User: The target is a DUF4258 domain-containing protein from Acrocarpospora.

Target sequence: MSYRAELHSFASAQMKGLPFEAIQALAARTAELIEEPWDAVAVYPDDPSFRRTVFGEFGVVSFHLDDKAEVILIYGVWAG

Starting antibody Fv, numbered sequentially along each chain: VH: QVQLVQSGAEVKKPGASVKVSCKASGYTFTGYGMHWVRQAPGQGLEWIGKILPKSGTAHFNQKFEDRATLTVDRSTSTVYMELSSLRSEDTAVYYCAKTFKGGLDYWGQGTTVTVSS VL: DIQMTQSPSSLSASVGDRVTITCRTSGNAYNDIAWYQQKPGKAPKLLIYNANILEDAVPSRFSGSGSGTDYTLTISSLQPEDFATYYCQHGSDSSWTFGGGTKVEIK

Predicted structure:
């Protein structure tokens, strides 16, 4: 697979408030998703292309998986 | 030609460790996760864990987390699975398998590990 | 972790029969279901991924269906080469599980 990750502007804004170690954990989880994007929890019962997963012990990242374009669009980052 | 070639059969005593290799060819090694699955004689398939060759990150079935280790040598496109503290219940065929979307599309030929007194 | 109950554990059928194998999950699998065929002494072969997508070069008599907690592999007209054991598999968020298997025997 040759997926690339892209950030929606909403997710970019959410990242501005994160400590450095949370940003590192998010980057590490994103690198894993590039190798196995489907290996995350589906958000909607009728559309499994919307997925979420934890990053480190910091929070949850939400993304859309466009399998044809091979793009992971990160649209939500929630720390807590 | 995607090909996963595993190391040969092993006979071990209880308490020993075994290390099985899986050499990949015919695809971009760092682009896909590599999984390990075992099958005891007459039994079903059991997932052990996976390693992501580019990041080097490994994840395990909790049953094996304390005894299993996955490593990668990117220069030889080879993944290694090591299982320690072997018991007779660990007698099985061990497979490596390449991820493809939500499944495992190519499998190694299998490595028989026999644990006997 | 999602548990998988595959049924039946075995079945006998004749060439030409329609064969249905089911996999029930303990929670919603969101179509993260794959199906495999395994012949004696061989590694498993991927048939279906994402519940209903046929792997390349797999004969069209194989199909997958289902949603939620209930998933089905169907062989529309059983052939002699389909004598094998079949496994369903779920995988999500680094938690992968196989069903117990269904042995298909030719009557």
């Amino acid at each position: 697979m040759s997926y690339r990750a892209e950030l929606h502007s909403f997710a970019s804004a959410q990242m501005k408030g994160l400590p450095f170690e949370a940003i590192q954990a998010l980057a590490a989880r994103t690198a894993e998703l590039i190798e196995e994007p489907w290996d995350a929890v589906a958000v909607y019962p009728d559309d499994p292309s919307f997925r979420r997963t934890v990053f480190g012990e910091f929070g949850v990242v939400s993304f859309h998986l466009d399998d044809k374009a091979e793009v992971i669009l990160i649209y939500g980052v929630w720390a807590g | 030609q995607v090909q996963l070639v595993q190391s040969g059969a092993e006979v071990k005593k209880p308490g020993a460790s075994v290390k099985v290799s899986c050499k990949a060819s015919g695809y971009t090694f760092t682009g896909y996760g590599m999984h390990w699955v075992r099958q005891a004689p007459g039994q079903g398939l059991e997932w052990i864990g996976k390693i992501l060759p580019k990041s080097g990150t490994a994840h395990f079935n909790q049953k094996f987390e304390d005894r299993a280790t996955l490593t990668v040598d990117r220069s030889t496109s080879t993944v290694y699975m090591e299982l320690s503290s072997l018991r007779s219940e660990d007698t099985a065929v061990y497979y490596c398998a390449k991820t493809f979307k939500g499944g495992l599309d190519y499998w190694g030929q299998g490595t028989t590990v026999t644990v006997s007194s | 972790d999602i548990q998988m109950t595959q049924s039946p554990s075995s079945l006998s059928a004749s060439v030409g029969d329609r064969v249905t194998i089911t996999c029930r999950t303990s929670g919603n699998a969101y179509n993260d279901i794959a199906w495999y065929q395994q012949k004696p002494g061989k590694a498993p072969k991927l048939l279906i991924y994402n519940a209903n997508i046929l792997e390349d070069a797999v004969p069209s008599r194989f199909s997958g269906s289902g949603s939620g907690t209930d998933y089905t592999l169907t062989i529309s007209s059983l052939q002699p080469e389909d004598f094998a054991t079949y496994y369903c598999q779920h995988g999500s968020d680094s938690s992968w599980t196989f069903g117990g298997g269904t042995k298909v025997e030719i009557k």

Reply: All structures and binding outcomes here are predicted by a model, not measured.

User: The first design combines heavy K50Y, heavy S55R and light W96K. Lys50 forms salt bridges with the target's Glu36 and Asp39, Ser55 hydrogen-bonds to its Glu35, and Trp96 to Asp39. What happens?

Reply: Predicted binding is greatly reduced, and no reliable pose emerges. Disturbing three partners of this acidic patch together is probably too much, so the starting design remains the baseline.

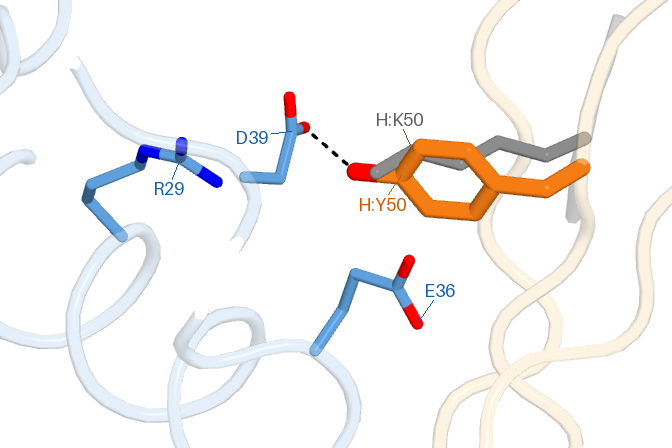
Heavy K50Y with target Arg29, Glu36 and Asp39; old side chains are gray, new ones orange and target residues blue. Throughout, dashed lines are the polar contacts of just the one model drawn; the text counts only contacts that most of the models share.

User: What about heavy F100Y with light G91P and S92G? Phe100 has no stable contact, Gly91 grazes target Asp39, and Ser92 hydrogen-bonds to the backbone of target Ala40.

Reply: That is a predicted loss. The new residues only brush the target, and light Asp93 loses its backbone hydrogen bonds with Asp39, suggesting a reshaped light CDR3.

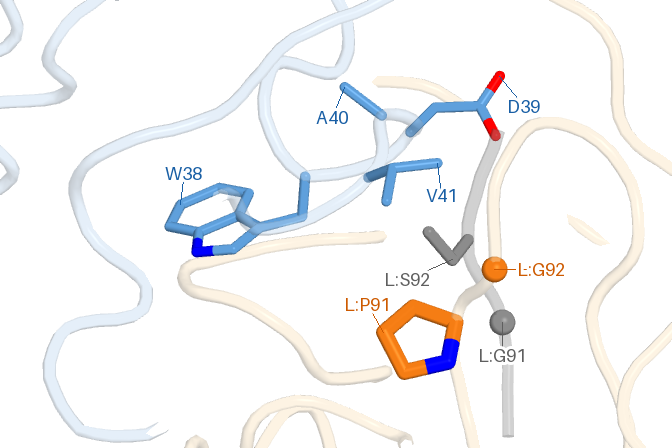
Light S92G and G91P with target Trp38, Asp39, Ala40 and Val41.

User: And heavy G33H, where the glycine lightly touches target Glu35 and Glu36?

Reply: Predicted binding is reduced. His33 hydrogen-bonds to Glu36, but heavy His35 and Lys50 lose their bonds to that glutamate. The added bulk seems to displace better partners.

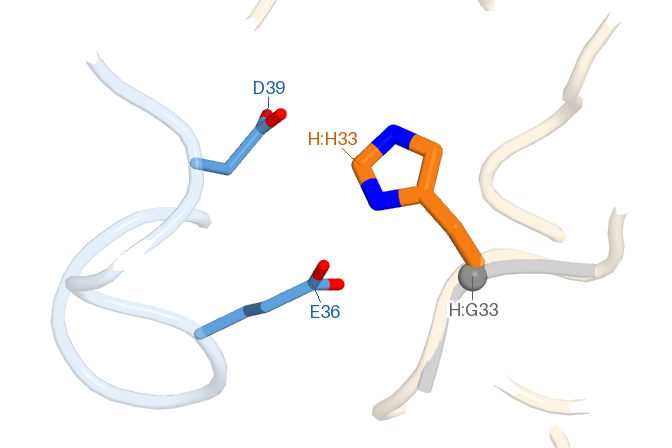
Heavy G33H with target Glu36 and Asp39, the old binder laid onto the new pose.

User: Next are heavy Y32W, heavy F100L and light D32P. Tyr32 packs against and hydrogen-bonds to target Met1, Phe100 has no stable contact, and Asp32 pairs with target Arg51.

Reply: The result is a predicted loss. Trp32 lies against target Trp38, but proline cannot keep the Arg51 salt bridge, and heavy Thr99 lets go of target Glu36. Either loss may contribute.

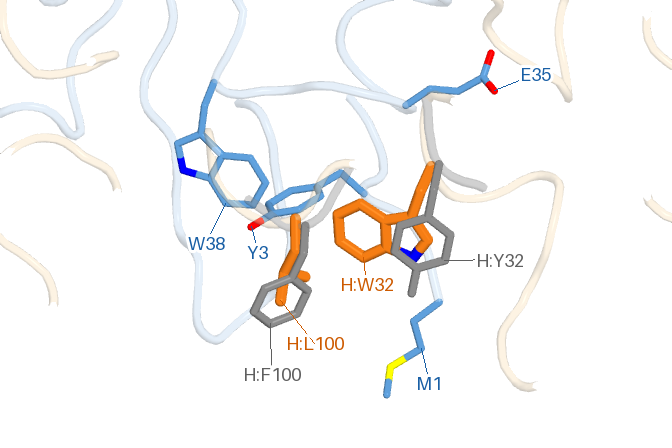
Heavy Y32W and F100L with target Met1, Tyr3, Glu35 and Trp38.

User: How do light Y30V, S92G and S94R fare? Tyr30 rests on target Ala42, Tyr44 and Pro45, Ser92 bonds to the backbone of target Ala40, and Ser94 to target Asp39.

Reply: Predicted binding is improved, and this becomes the baseline. Val30 keeps the same packing partners, while Gly92 makes little contact. Arg94 lies along target Arg29 despite their like charges and hydrogen-bonds to target Thr53 and the Val54 backbone. That reach may help, though the edits are not separated.

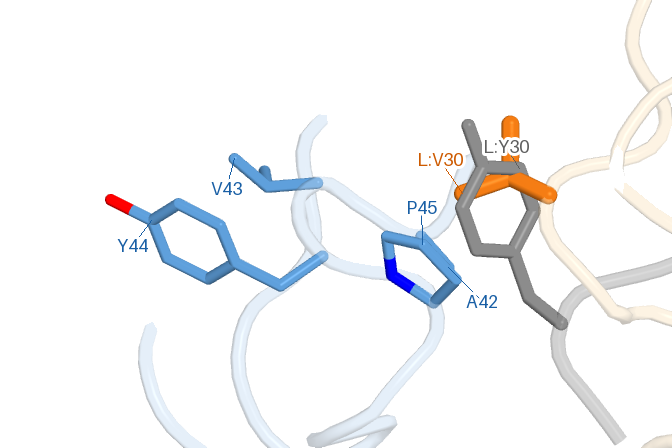
Light Y30V with target Ala42, Val43, Tyr44 and Pro45.

User: Consider heavy K101L with light G92Y and R94Y. Lys101 packs against target Trp38 and pairs with its Asp67, Gly92 skims its Asp39 and Ala40, and Arg94 has those new bonds.

Reply: The predicted loss is large, with no dependable pose. Giving up a salt bridge and the arginine's hydrogen bonds while adding two bulky rings could explain it.

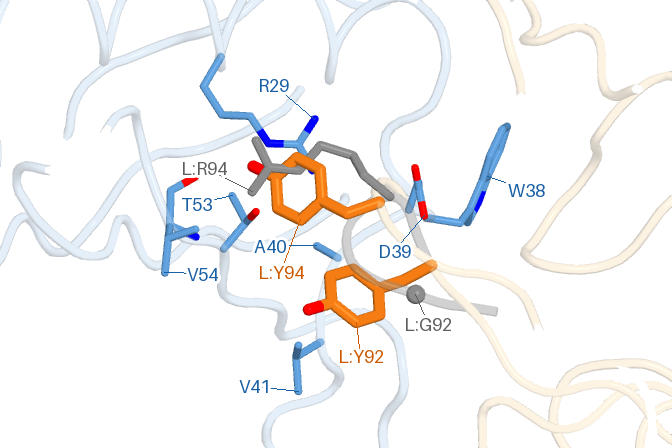
Light R94Y and G92Y laid onto the earlier pose, with target Arg29, Asp39, Thr53 and Val54.

User: What of heavy Y32L with light V30F and D93N? Tyr32 touches target Met1, Val30 sits on the target's Ala42, Tyr44 and Pro45, and Asp93 pairs with its Arg29 and bonds to Thr53 and Asp39.

Reply: Predicted binding is sharply reduced, and the model cannot place the antibody with confidence. Asparagine lacks the charge that pairs with Arg29, one plausible cause among the three edits.

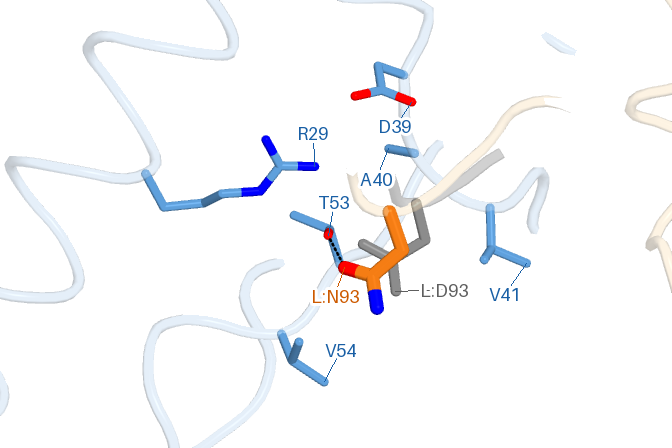
Light D93N with target Arg29, Asp39, Thr53 and Val54.

User: And heavy G31P, heavy G102A and light D93Y? Gly31 grazes target Met1 and Glu35, Gly102 grazes target Trp38, and Asp93 holds target Arg29.

Reply: This brings a large predicted loss. The pose shifts, Pro31 meets target Met1 and Pro37, and Tyr93 merely packs against Arg29. The missing salt bridge may matter, as may heavy His35 losing its bond to target Glu36.

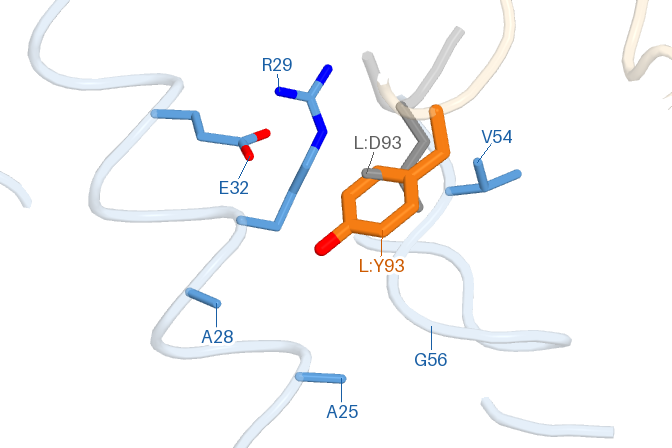
Light D93Y with target Arg29, Glu32 and Val54, the old binder laid onto the new pose.

User: Heavy His59 packs against and hydrogen-bonds to target Glu32. What does H59L do?

Reply: Predicted binding is much reduced. Leucine makes no lasting contact, heavy Thr57 loses its bond to Glu32, and light Arg94 loses those to target Thr53 and Val54. The histidine apparently supports a network spanning both chains.

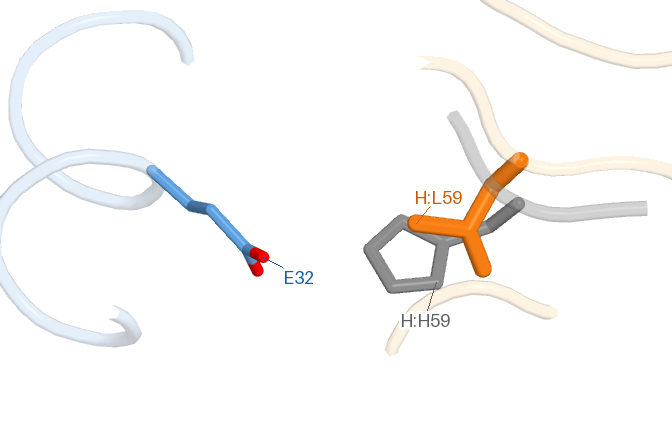
Heavy H59L with target Glu32.

User: What about light D93T alone, replacing the partner of target Arg29 and Thr53?

Reply: It gives a large predicted loss and no trustworthy pose. Threonine can hydrogen-bond but is neutral and branched, so aspartate's charge and shape likely matter.

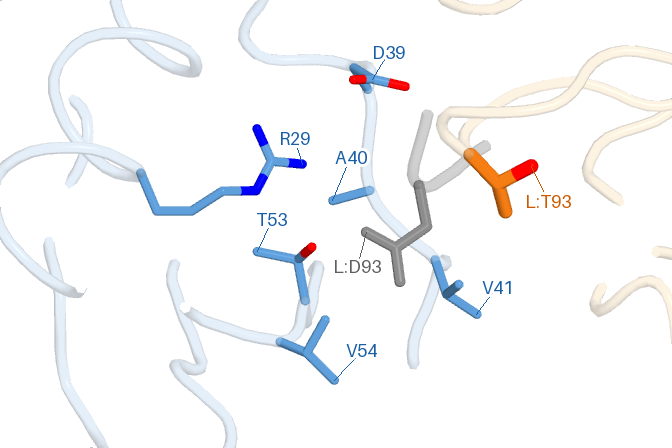
Light D93T with target Arg29, Asp39, Thr53 and Val54.

User: Now take heavy G33L with light N31S and G92N. Gly33 brushes target Glu35 and Glu36, Asn31 packs against and bonds to target Pro45, and Gly92 skims target Asp39 and Ala40.

Reply: Predicted binding is heavily reduced. The pose moves, Ser31 loses contact, and Asn92 touches only lightly. Leu33 presses on Glu36 and Asp39, while heavy His35 and Lys50 lose Glu36. As with G33H, crowding is a likely contributor.

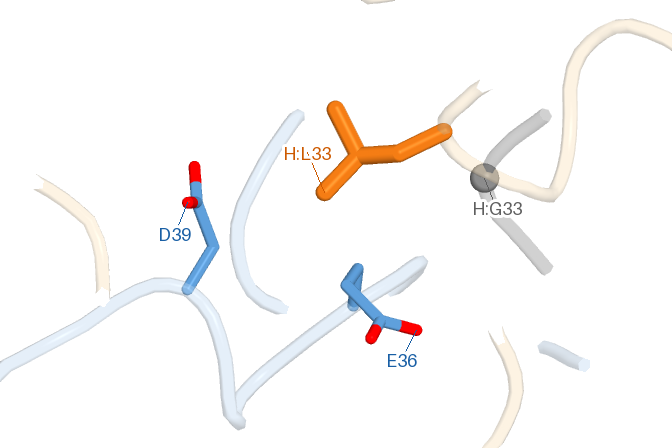
Heavy G33L with target Glu36 and Asp39.

User: Light Arg94 lies along target Arg29 and bonds to its Asp39, Thr53 and Val54. How does R94K compare?

Reply: The predicted loss is large. Lysine keeps the Arg29 and Asp39 contacts but misses Thr53 and Val54, and light Trp96 loses its bond to Asp39. Arginine's branched hydrogen-bonding tip seems to offer what charge alone cannot.

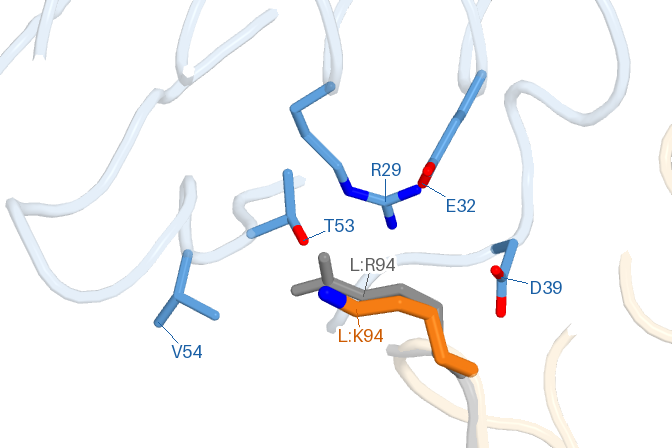
Light R94K with target Arg29, Asp39, Thr53 and Val54.

User: And light N31L, where asparagine packs against target Pro45 and bonds to its backbone?

Reply: Predicted binding is essentially unchanged, so the baseline keeps Asn31. Leucine packs against target Pro48 instead, perhaps an even trade.

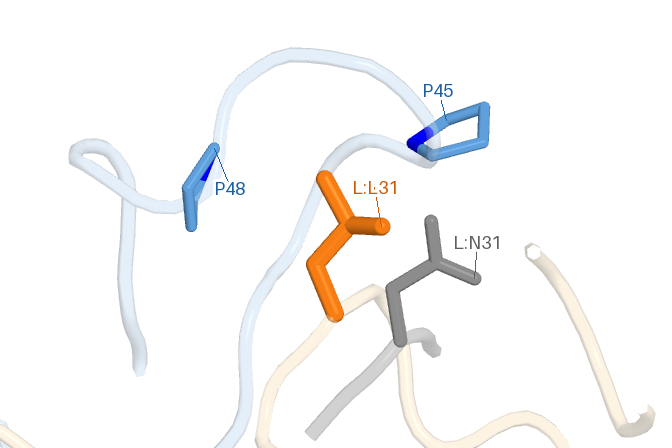
Light N31L with target Pro45 and Pro48.

User: Heavy Tyr32 rests on target Met1. What follows from Y32N?

Reply: A predicted gain follows, making this the baseline. Asn32 only grazes Met1 and target Glu35, so the ring's packing looks dispensable. The contacts do not explain the gain.

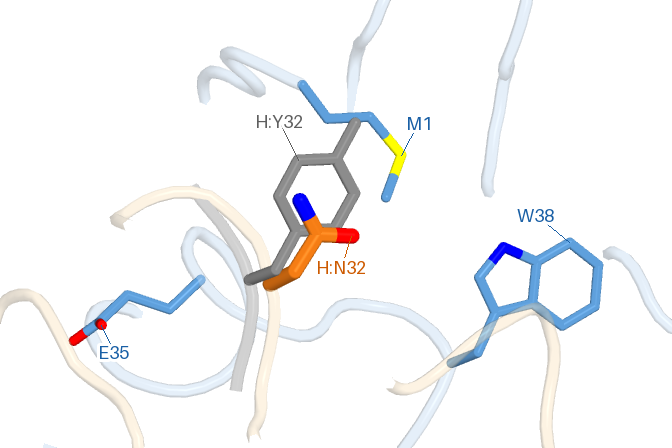
Heavy Y32N with target Met1, Glu35 and Trp38.

User: What about heavy P53T, T57V and G103A? Pro53 brushes target Glu35, Thr57 packs against target Glu32, and Gly103 has no stable contact.

Reply: Predicted binding is improved, and all three join the baseline. Heavy Thr53 adds a backbone hydrogen bond to Glu35, Val57 still packs against Glu32, and Ala103 stays clear. Replacing proline frees a backbone NH, which may help, but no edit is isolated.

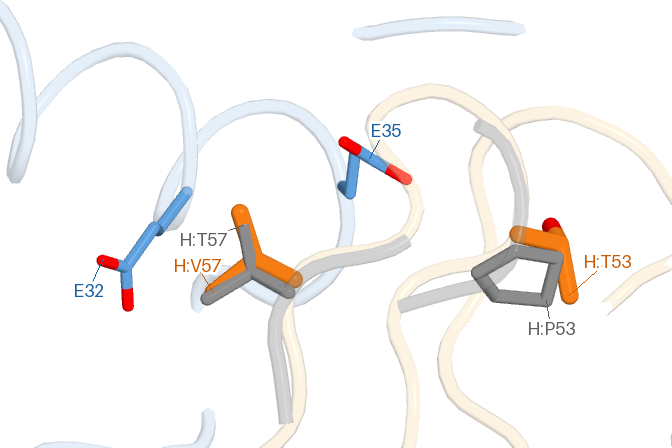
Heavy T57V and P53T with target Glu32 and Glu35.

User: Light Asp93 now pairs with target Arg29 and bonds to its Thr53 and Val54. What does D93F do?

Reply: Predicted binding is greatly reduced. The ring packs against target Arg29, Asp39 and Val54, but the salt bridge and hydrogen bonds vanish. Packing appears a poor substitute here.

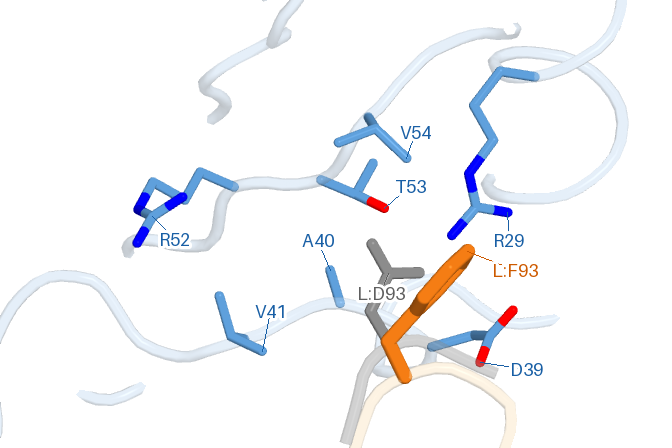
Light D93F with target Arg29, Asp39, Thr53 and Val54.

User: And light D32E? The aspartate pairs with target Arg51 and bonds to the target's Ala42 backbone.

Reply: That is a predicted loss. Glutamate keeps both interactions, yet heavy His35 and Thr99 lose their bonds to target Glu36. Its extra length may nudge the antibody out of register.

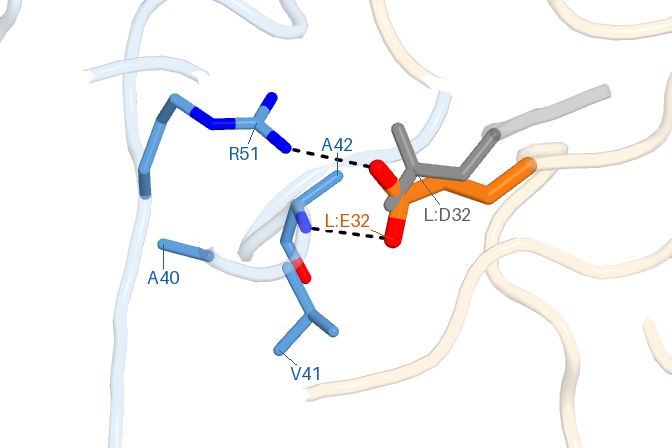
Light D32E with target Val41, Ala42 and Arg51.

User: How about heavy G31L, L52T and K54M? Gly31 grazes target Ile34 and Glu35, Leu52 packs against target Glu32 and Glu35, and Lys54 packs against and bonds to Glu35.

Reply: Predicted binding is reduced. Leu31 reaches target Ser2 and Thr52 keeps its packing partners, but Met54 retains only the backbone bond, and heavy Ser55 loses its bonds to Glu35. A looser hold on that glutamate may be responsible.

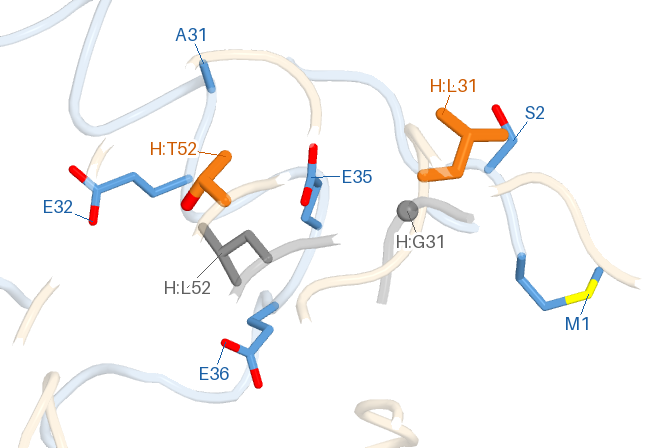
Heavy L52T and G31L with target Ser2, Glu32 and Glu35.

User: Which design is best overall, and what does this target want?

Reply: The best carries light Y30V, S92G and S94R with heavy Y32N, P53T, T57V and G103A. It shows a large predicted gain over the start, with a confidently modelled interface.

Final sequences: VH: QVQLVQSGAEVKKPGASVKVSCKASGYTFTGNGMHWVRQAPGQGLEWIGKILTKSGVAHFNQKFEDRATLTVDRSTSTVYMELSSLRSEDTAVYYCAKTFKGALDYWGQGTTVTVSS VL: DIQMTQSPSSLSASVGDRVTITCRTSGNAVNDIAWYQQKPGKAPKLLIYNANILEDAVPSRFSGSGSGTDYTLTISSLQPEDFATYYCQHGGDRSWTFGGGTKVEIK

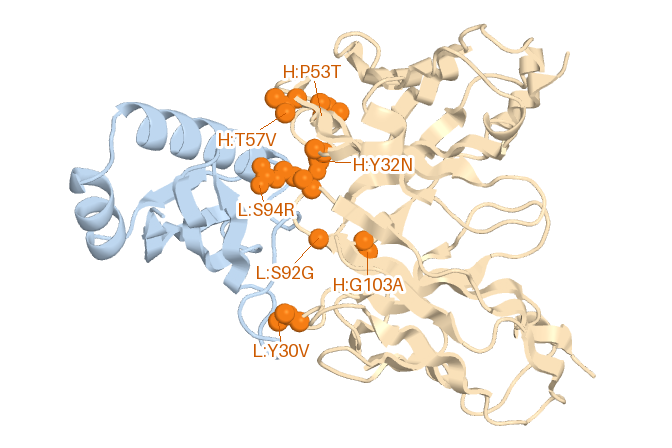
The final complex, with the target pale blue, the binder pale orange and side chains that differ from the start as orange spheres.

The predictions favor polar partners for the target's acidic stretch: heavy His59 for Glu32, the backbone of heavy 53 to 55 and the Ser55 hydroxyl for Glu35, heavy His35, Lys50 and Thr99 for Glu36, and heavy Lys50 and light Trp96 for Asp39. Heavy Lys101 pairs with target Asp67.

On the light chain, they favor short acidic side chains, Asp93 for target Arg29 and Asp32 for target Arg51, plus Arg94 reaching target Thr53 and Val54. Valine suffices for packing at light 30 and heavy 57, light 31 tolerates leucine, and heavy 32 does better with asparagine than tyrosine.

They disfavor bulk at heavy 33, leucine at heavy 59 and neutral residues at light 93. Even the conservative light edits R94K and D32E reduce predicted binding, so length and hydrogen-bond geometry appear to matter alongside charge.